Q: The target is a PTS EIIA type-2 domain-containing protein from Bacillota: MVTSILDIQHIAFDSSVTTKDEALQFIADFAKEKEIVKSAKTYYKGLKKREQEVTTGFKSSIAIPHCKHKTVKKPALMLVKFTNPIEWESMDHQPVHMTFALAIPEGKNQEHLTLLSTISRALIDETFTKSIIEAATAEELHATIQNKLLAQSD

The starting binder is a nanobody, numbered sequentially along its chain: QVQLQESGGGLVQPGGSLRLSCAASGFSLGFDTMNWVRQAPGEGREWVSSITWDGSDTYYADSVKGRFTIARDNVKNTLYLLMDSLKSDDTAVYYCARNPLLIPGSADDMISWGQGTQVTVSS

Structure prediction before any mutation:
């Protein structure tokens, strides 16, 4: 399931975003461009609402912005790497450079659970997190993450 | 299967204290962020507190910060909420809930819920 939603076309790099709100907007626009969501505007508001309840910033320069929303057409994992450090109120109080953005359709609770659990298990591995932060290309990121998630499936 | 069972609720006077427990079975607490969520009569569910899988970080809603303490015992597979300086506004059913992310979960992120335990602060 998770490996079928990780599409290399859902990996983006950005060099202009500097704030969390800009990053959430970028992710929403990207999701619309890739036809993951029906409306970038409503998806952005969903991401922002989830973020305002409690941070999605983790550790190791990683955040996991996500929401379950009617505008989401299909479950998807989007990876966006930001050149500029972004304050995300993360657990280790360090800025974010990498987002694992999750889009979940309303009514897909089992897929929501599977995606969240799979990503959580991968992110415990500090060797993996170092590798994805150091990756320089979409191909490198895709291969690294796909291999990690596949290895966890057994 | 995954089960969460809360206990320790009851009636308490304002300023009093309670300790809630949540026994977990069917999964290991060592992988999930655990949460307390409450629901007052006629209200939606309100996130109260979270603790990371390894216990290294704790988070609290502003309304309970400084009064409540969350803890976990992964050997006993048990989550706790120590509630001090209780107010009438704390009256609610308290649920423990599991979130599979390593970050604090909102109410919509929860994948397993207990049945709840009633806390009543009588003024």
């Amino acid at each position: 399931m998770v490996t079928s939603i990780l599409d290399i076309q859902h990996i983006a790099f950005d060099s202009s975003v500097t704030t969390k709100d800009e990053a959430l907007q970028f992710i929403a626009d990207f999701a619309k461009e890739k036809e993951i969501v029906k409306s970038a505007k409503t998806y952005y508001k969903g991401l922002k609402k989830r973020e305002q309840e409690v941070t999605t910033g983790f550790k190791s320069s990683i955040a996991i912005p996500h929401c379950k929303h009617k505008t989401v057409k299909k479950p998807a994992l989007m990876l966006v790497k930001f050149t500029n450090p972004i304050e995300w109120e993360s657990m280790d109080h360090q800025p974010v450079h990498m987002t694992f953005a999750l889009a979940i359709p309303e009514g897909k609770n089992q897929e929501h659970l599977t995606l969240l659990s799979t990503i959580s298990r991968a992110l415990i591995d500090e060797t993996f997190t170092k590798s994805i932060i150091e990756a320089a290309t979409a191909e490198e990121l895709h291969a690294t993450i796909q291999n990690k998630l596949l290895a966890q499936s057994d | 299967q995954v089960q969460l069972q809360e206990s320790g609720g009851g009636l308490v006077q304002p300023g009093g204290s309670l300790r809630l427990s949540c026994a977990a079975s069917g999964f290991s607490l060592g992988f999930d962020t655990m949460n307390w969520v409450r629901q007052a009569p006629g209200e939606g569910r309100e996130w109260v507190s979270s603790i990371t899988w390894d216990g290294s970080d704790t988070y609290y809603a502003d309304s309970v910060k400084g009064r409540f303490t969350i803890a976990r015992d992964n050997v006993k597979n048990t989550l706790y909420l120590l509630m001090d300086s209780l107010k009438s506004d704390d009256t609610a059913v308290y649920y423990c809930a599991r979130n599979p992310l390593l970050i604090p979960g909102s109410a919509d992120d929860m994948i397993s819920w207990g049945q709840g335990t009633q806390v009543t602060v009588s003024s």

A: All structures and binding effects discussed here are computed predictions, not measurements.

Q: True or false: L102P in CDR3 is predicted to weaken binding.

A: False, predicted binding strengthens, and this candidate becomes the parent sequence, the base for further mutations. Binder Leu102 touches target Phe58, Ser120, Leu123 and Ile124; proline keeps Phe58 and Ser120 and trades the others for Ile64. Next door, binder Leu101 gains target His66 and Leu102, and binder Ile103 gains target Ile64. The rigid ring may shape the loop so that its hydrophobic neighbours fit better.

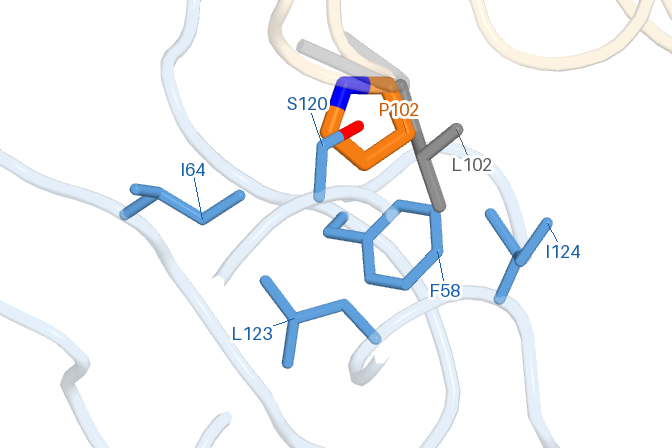
L102P beside target Phe58, Ile64 and Ser120, with the old side chain gray, the new one orange and target residues blue. Only one of the repeated predictions is pictured each time, with dashes for its possible hydrogen bonds; the text goes by what most predictions agree on, which may be fewer bonds.

Q: Any predicted binding penalty from T52V with D57R in CDR2?

A: None; it's a bonus, and both join the parent sequence. Binder Val52 rests against target Met91, which threonine only grazes. Binder Arg57 keeps aspartate's contact with Met91 and adds a hydrogen bond to its backbone, while binder Tyr59 loses touch with that methionine. Either mutation could supply the gain.

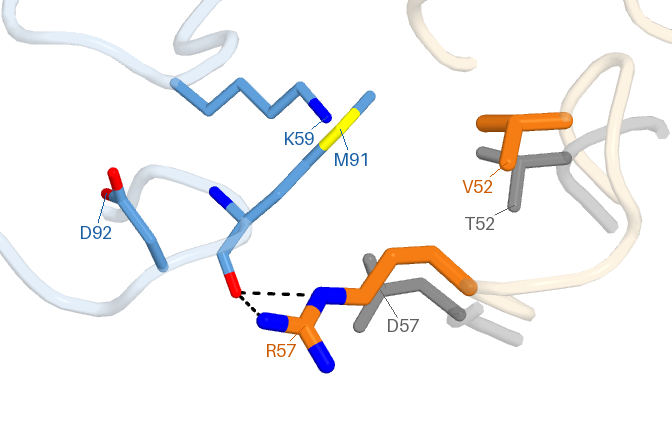
T52V and D57R near target Lys59, Met91 and Asp92.

Q: Say whether R57F with P104D hurts or helps modelled binding.

A: It hurts, so the parent sequence stays. Binder Phe57 still touches target Met91, but its side chain cannot make arginine's hydrogen bond. In CDR3, Asp104 retains proline's contacts with target Arg50 and Val54, yet binder Leu101 and Ser106 lose some packing. The cost could come from either loop.

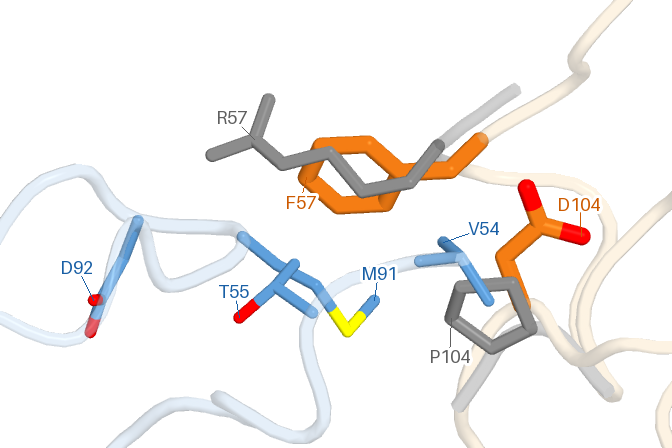
R57F and P104D with target Val54, Thr55, Met91 and Asp92.

Q: How does P100L in CDR3 affect the computed thermodynamic favourability of binding?

A: It goes up, and the mutation is carried forward. Like proline, binder Leu100 touches target Leu116 and hydrogen-bonds through its backbone to Ser120, but it also reaches Leu113 and Ser117. Fuller coverage of this target helix probably outweighs a lost hydrogen bond between binder Ser106 and target Glu53.

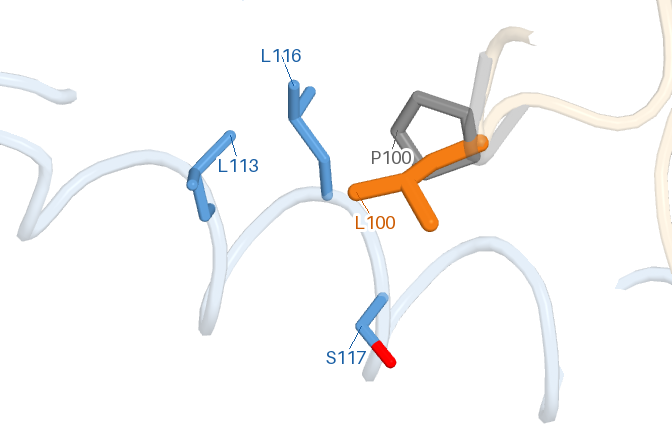
P100L alongside target Leu113, Leu116 and Ser117.

Q: True or false: N99G makes the nanobody a weaker binder in the predictions.

A: True, and the candidate is set aside. Neither asparagine nor glycine at this CDR3 position contacts the target steadily, although binder Ser106 loses its packing against target Glu53. Glycine may loosen the loop, but direct contacts do not explain the result.

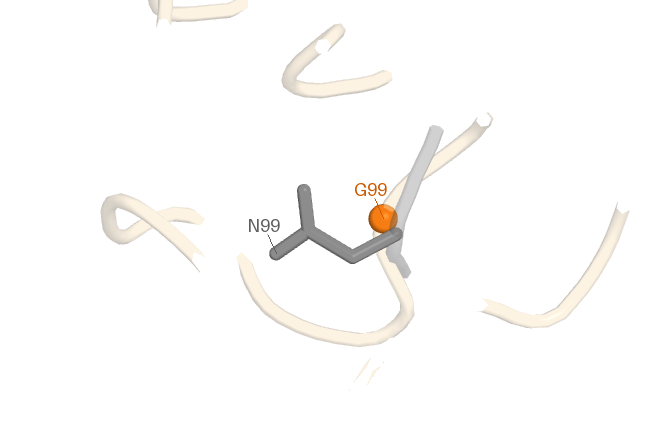
N99G, with no target residue close enough to be drawn.

Q: Is any binding penalty expected from P102V with G105E?

A: Yes, a large one. In the parent sequence, binder Pro102 nestles against target Phe58, Ile64 and Ser120, while binder Gly105 skims Arg50 and Val54. The candidate cannot be placed reliably on the target, so its contacts are unknown and neither mutation can be singled out. Neither is kept.

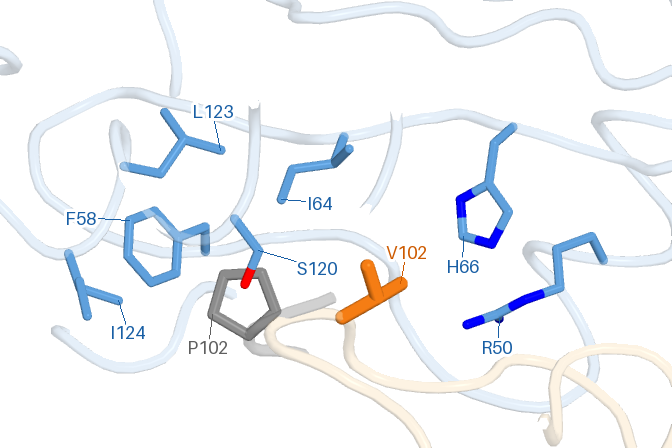
P102V, laid onto the parent sequence's pose, near target Phe58, Ile64 and Ser120.

Q: Does T33V in CDR1 hurt or help predicted binding?

A: It hurts, so binder Thr33 stays. Neither side chain has a lasting target contact, but with valine, binder Trp53 loses target Phe58 and binder Arg57 loses its hold on Met91. Threonine's hydroxyl may help position CDR2.

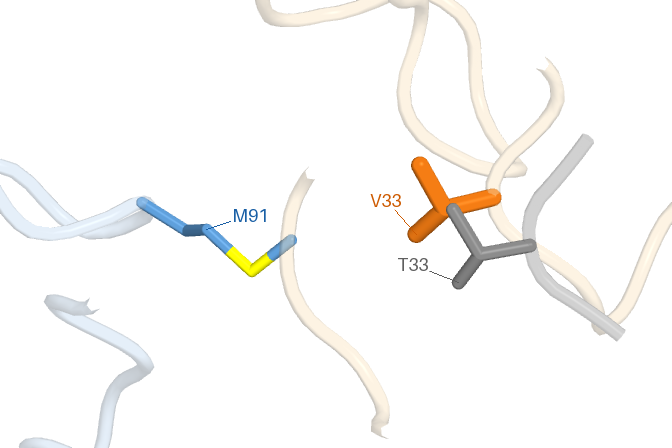
T33V with target Met91.

Q: What do W53P, S106G and D109E together do to the computed favourability of binding?

A: It rises, and this candidate becomes the parent sequence. Binder Trp53 lies against target Phe58, Met91 and Ile124, whereas proline merely brushes Met91. Binder Gly106 largely gives up serine's contacts with target Arg50 and Glu53. Binder Glu109 preserves aspartate's salt bridge to Arg50 and hydrogen bond to target His66, and adds packing against Arg50. Meanwhile, binder Arg57 loses its Met91 backbone bond but gains contact with target Glu89 and a hydrogen bond to His93. The loops may settle better, though no single mutation can take the credit.

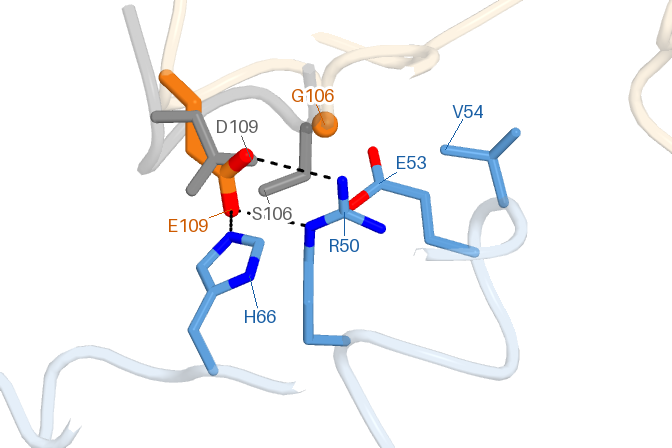
S106G and D109E among target Arg50, Glu53, Val54 and His66.

Q: True or false: G105I weakens modelled binding.

A: True, and greatly, so binder Gly105 remains. Like glycine, isoleucine hardly engages target Arg50 and Val54, and it only grazes His66. Binder framework residue Trp47 loses target Glu53 and Val54, and binder Asp108 comes near the like-charged Glu53. A branched side chain probably distorts a loop that suits glycine.

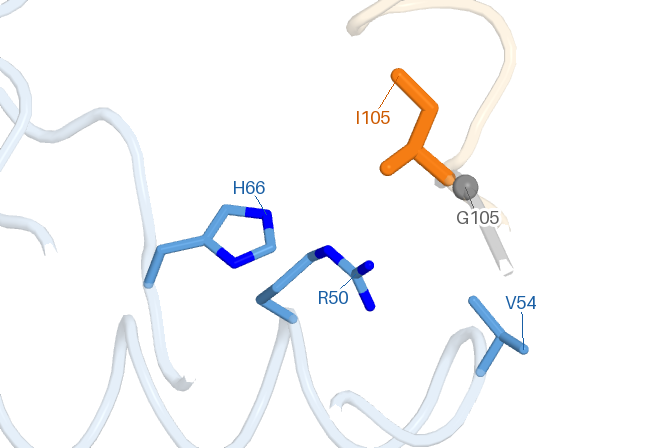
G105I near target Arg50, Val54 and His66.

Q: Do S56Y, R57H and G105D carry any predicted binding penalty?

A: Yes, a penalty, and the parent sequence is unchanged. Unlike glycine, binder Asp105 forms a salt bridge with target Arg50 and a hydrogen bond with His66. However, binder Tyr56 loses serine's faint contacts, and binder His57 keeps only target Met91, giving up arginine's links to Glu89, Ser90 and His93. Binder Tyr59 also loses hydrogen bonds to that loop. The new salt bridge apparently cannot cover these losses.

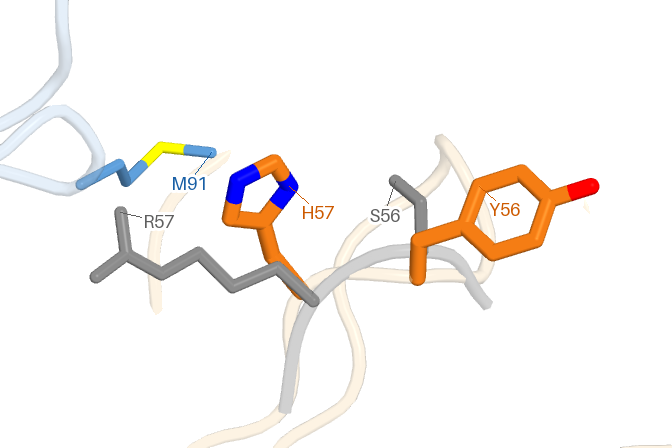
S56Y and R57H by target Met91, with the old binder laid onto the new pose.

Q: Say whether combining V52W, P53G and R57Y hurts or helps expected binding.

A: It hurts, and none is kept. Binder Trp52 touches target Met91 as valine does, while binder Gly53 loses proline's light touch there. Binder Tyr57 lies against target Lys59 instead of the loop from Glu89 to His93, and binder Tyr59 loses bonds to the Ser90 and Met91 backbone. Releasing that target loop is a plausible cause.

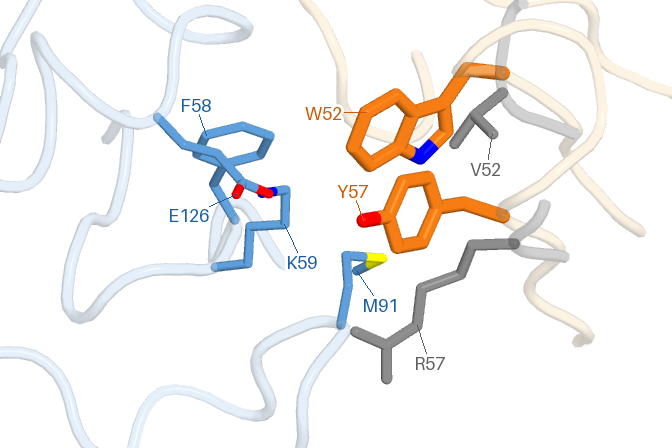
V52W and R57Y near target Phe58, Lys59 and Met91, with the old binder laid onto the new pose.

Q: How does the modelled favourability of binding respond to E109Y?

A: It goes down, so binder Glu109 stays. Tyrosine keeps touching target Arg50 and His66 and extends to Cys67, Lys68 and Ile104, hydrogen-bonding to the Lys68 backbone. But the Arg50 salt bridge and His66 hydrogen bond disappear, along with some CDR2 contacts. Matching charge seems to matter more here than covering surface.

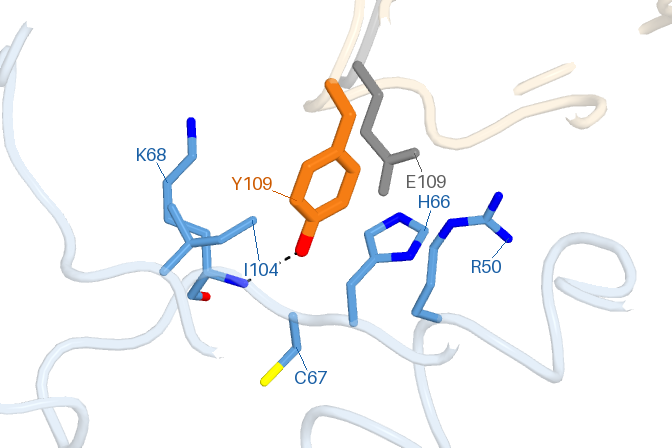
E109Y with target Arg50, His66, Cys67, Lys68 and Ile104.

Q: True or false: G106H lowers predicted affinity.

A: True, and the parent sequence keeps Gly106. Histidine leans on target Arg50 and Glu53, which glycine scarcely reaches, and hydrogen-bonds to Glu53. In exchange, binder Ala107 loses its backbone hydrogen bond to Glu53. Glycine may permit a more favourable backbone arrangement.

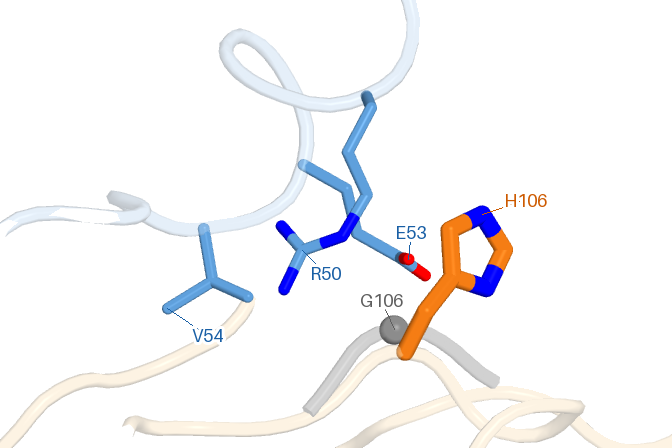
G106H beside target Arg50, Glu53 and Val54.

Q: Any computed binding penalty from P104Q?

A: Yes, a heavy one, so it is dropped. Binder Pro104 sits against target Val54 and Met91, and its backbone hydrogen-bonds to Arg50. The glutamine candidate has no trustworthy bound structure to compare. Proline plausibly supplies both nonpolar contact and loop shape.

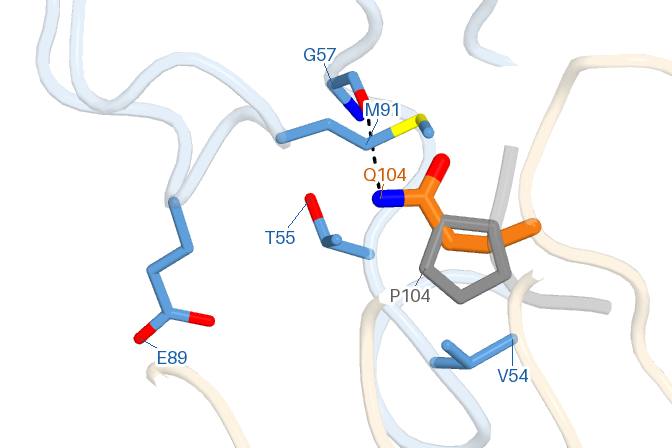
P104Q near target Val54, Thr55, Glu89 and Met91.

Q: Do Y59S, G106Q and E109F together hurt or help predicted binding?

A: They hurt badly, and the parent sequence stands. Binder Tyr59 contacts target Val54 and Thr55 and hydrogen-bonds to the backbone of Glu89, Ser90 and Met91; serine only just reaches Val54. Binder Phe109 touches target His66, Lys68 and Ile104 but forfeits the Arg50 salt bridge. Binder Gln106 adds Arg50 packing and a hydrogen bond to target Glu53, apparently too little to compensate.

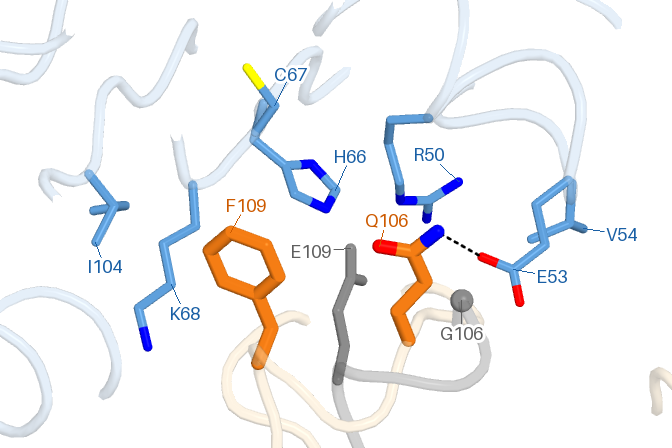
G106Q and E109F among target Arg50, Glu53, His66 and Lys68.

Q: How is the predicted thermodynamic favourability of binding affected by R57T?

A: It falls sharply, so binder Arg57 is retained. Arginine lies along target Glu89, Met91 and His93 and hydrogen-bonds to His93 and the Ser90 backbone. Threonine makes no stable contact, probably because it is too short, and binder Trp47 and Tyr59 lose contacts too. This lone mutation isolates arginine's importance.

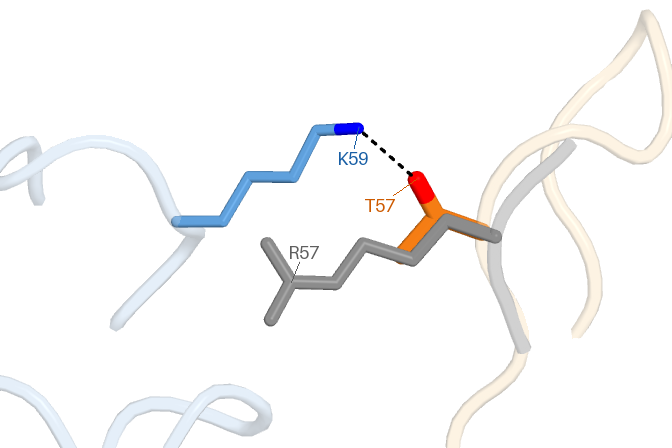
R57T with target Lys59, the old binder laid onto the new pose.

Q: True or false: R57K, P102L and G105L together weaken expected binding.

A: True, by a wide margin, and none is adopted. The mutations replace binder Arg57 on the target's Met91 loop, binder Pro102 against target Phe58, and binder Gly105 near target Arg50. No dependable pose emerges, so contacts cannot show which matters most.

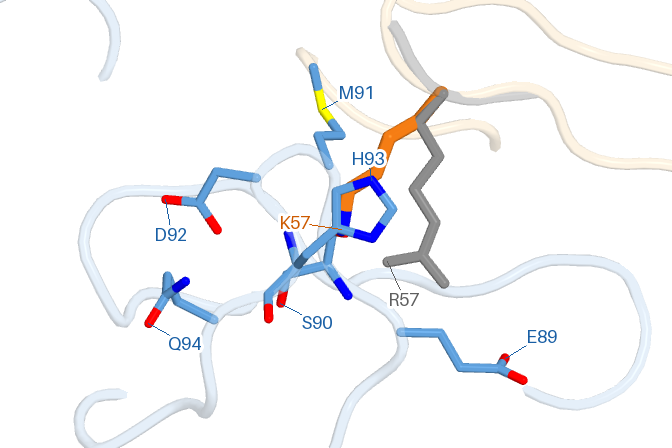
R57K, laid onto the parent sequence's pose, near target Glu89, Ser90, Met91 and His93.

Q: Which candidate ranks highest overall?

A: The one carrying T52V, W53P, D57R, P100L, L102P, S106G and D109E. It is predicted to bind far better than the start, with a confidently modelled interface.

Its sequence is: QVQLQESGGGLVQPGGSLRLSCAASGFSLGFDTMNWVRQAPGEGREWVSSIVPDGSRTYYADSVKGRFTIARDNVKNTLYLLMDSLKSDDTAVYYCARNLLPIPGGADEMISWGQGTQVTVSS

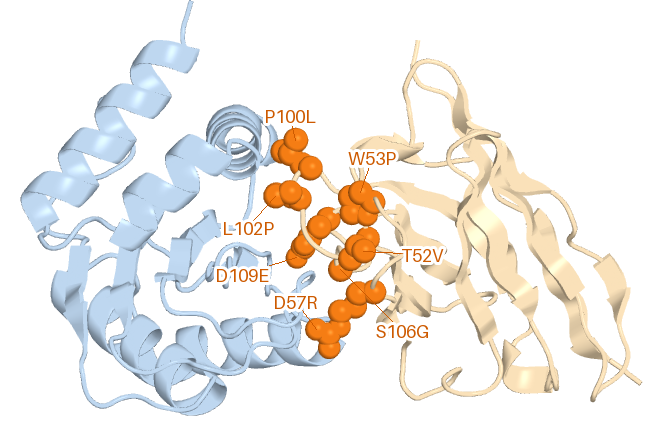
The whole final complex, with the target pale blue, the binder pale orange and side chains that differ from the start as orange spheres.

Q: What does this target want from a binder?

A: The predictions favour a nonpolar CDR3 stretch shaped by prolines. Binder Leu100 and Leu101 cover the target helix around Leu116, binder Pro102 and Ile103 meet target Phe58 and Ile64, and binder Pro104 touches target Val54 and Met91. Beside this patch, they favour an acidic side chain, binder Glu109, paired with target Arg50 and His66.

In CDR2, they favour Val52 against target Met91, with long, hydrogen-bonding Arg57 and Tyr59 holding the target loop from Glu89 to His93. Binder Trp47 adds framework contact with target Glu53 and Val54.

On the binder, the predictions argue against shortening Arg57 or making it aromatic, replacing Pro104 with a polar residue, adding side chains at Gly105 or Gly106, and trading Glu109 for an aromatic ring. They also favour keeping Thr33 and Asn99, which seem to support the interface without steadily touching the target.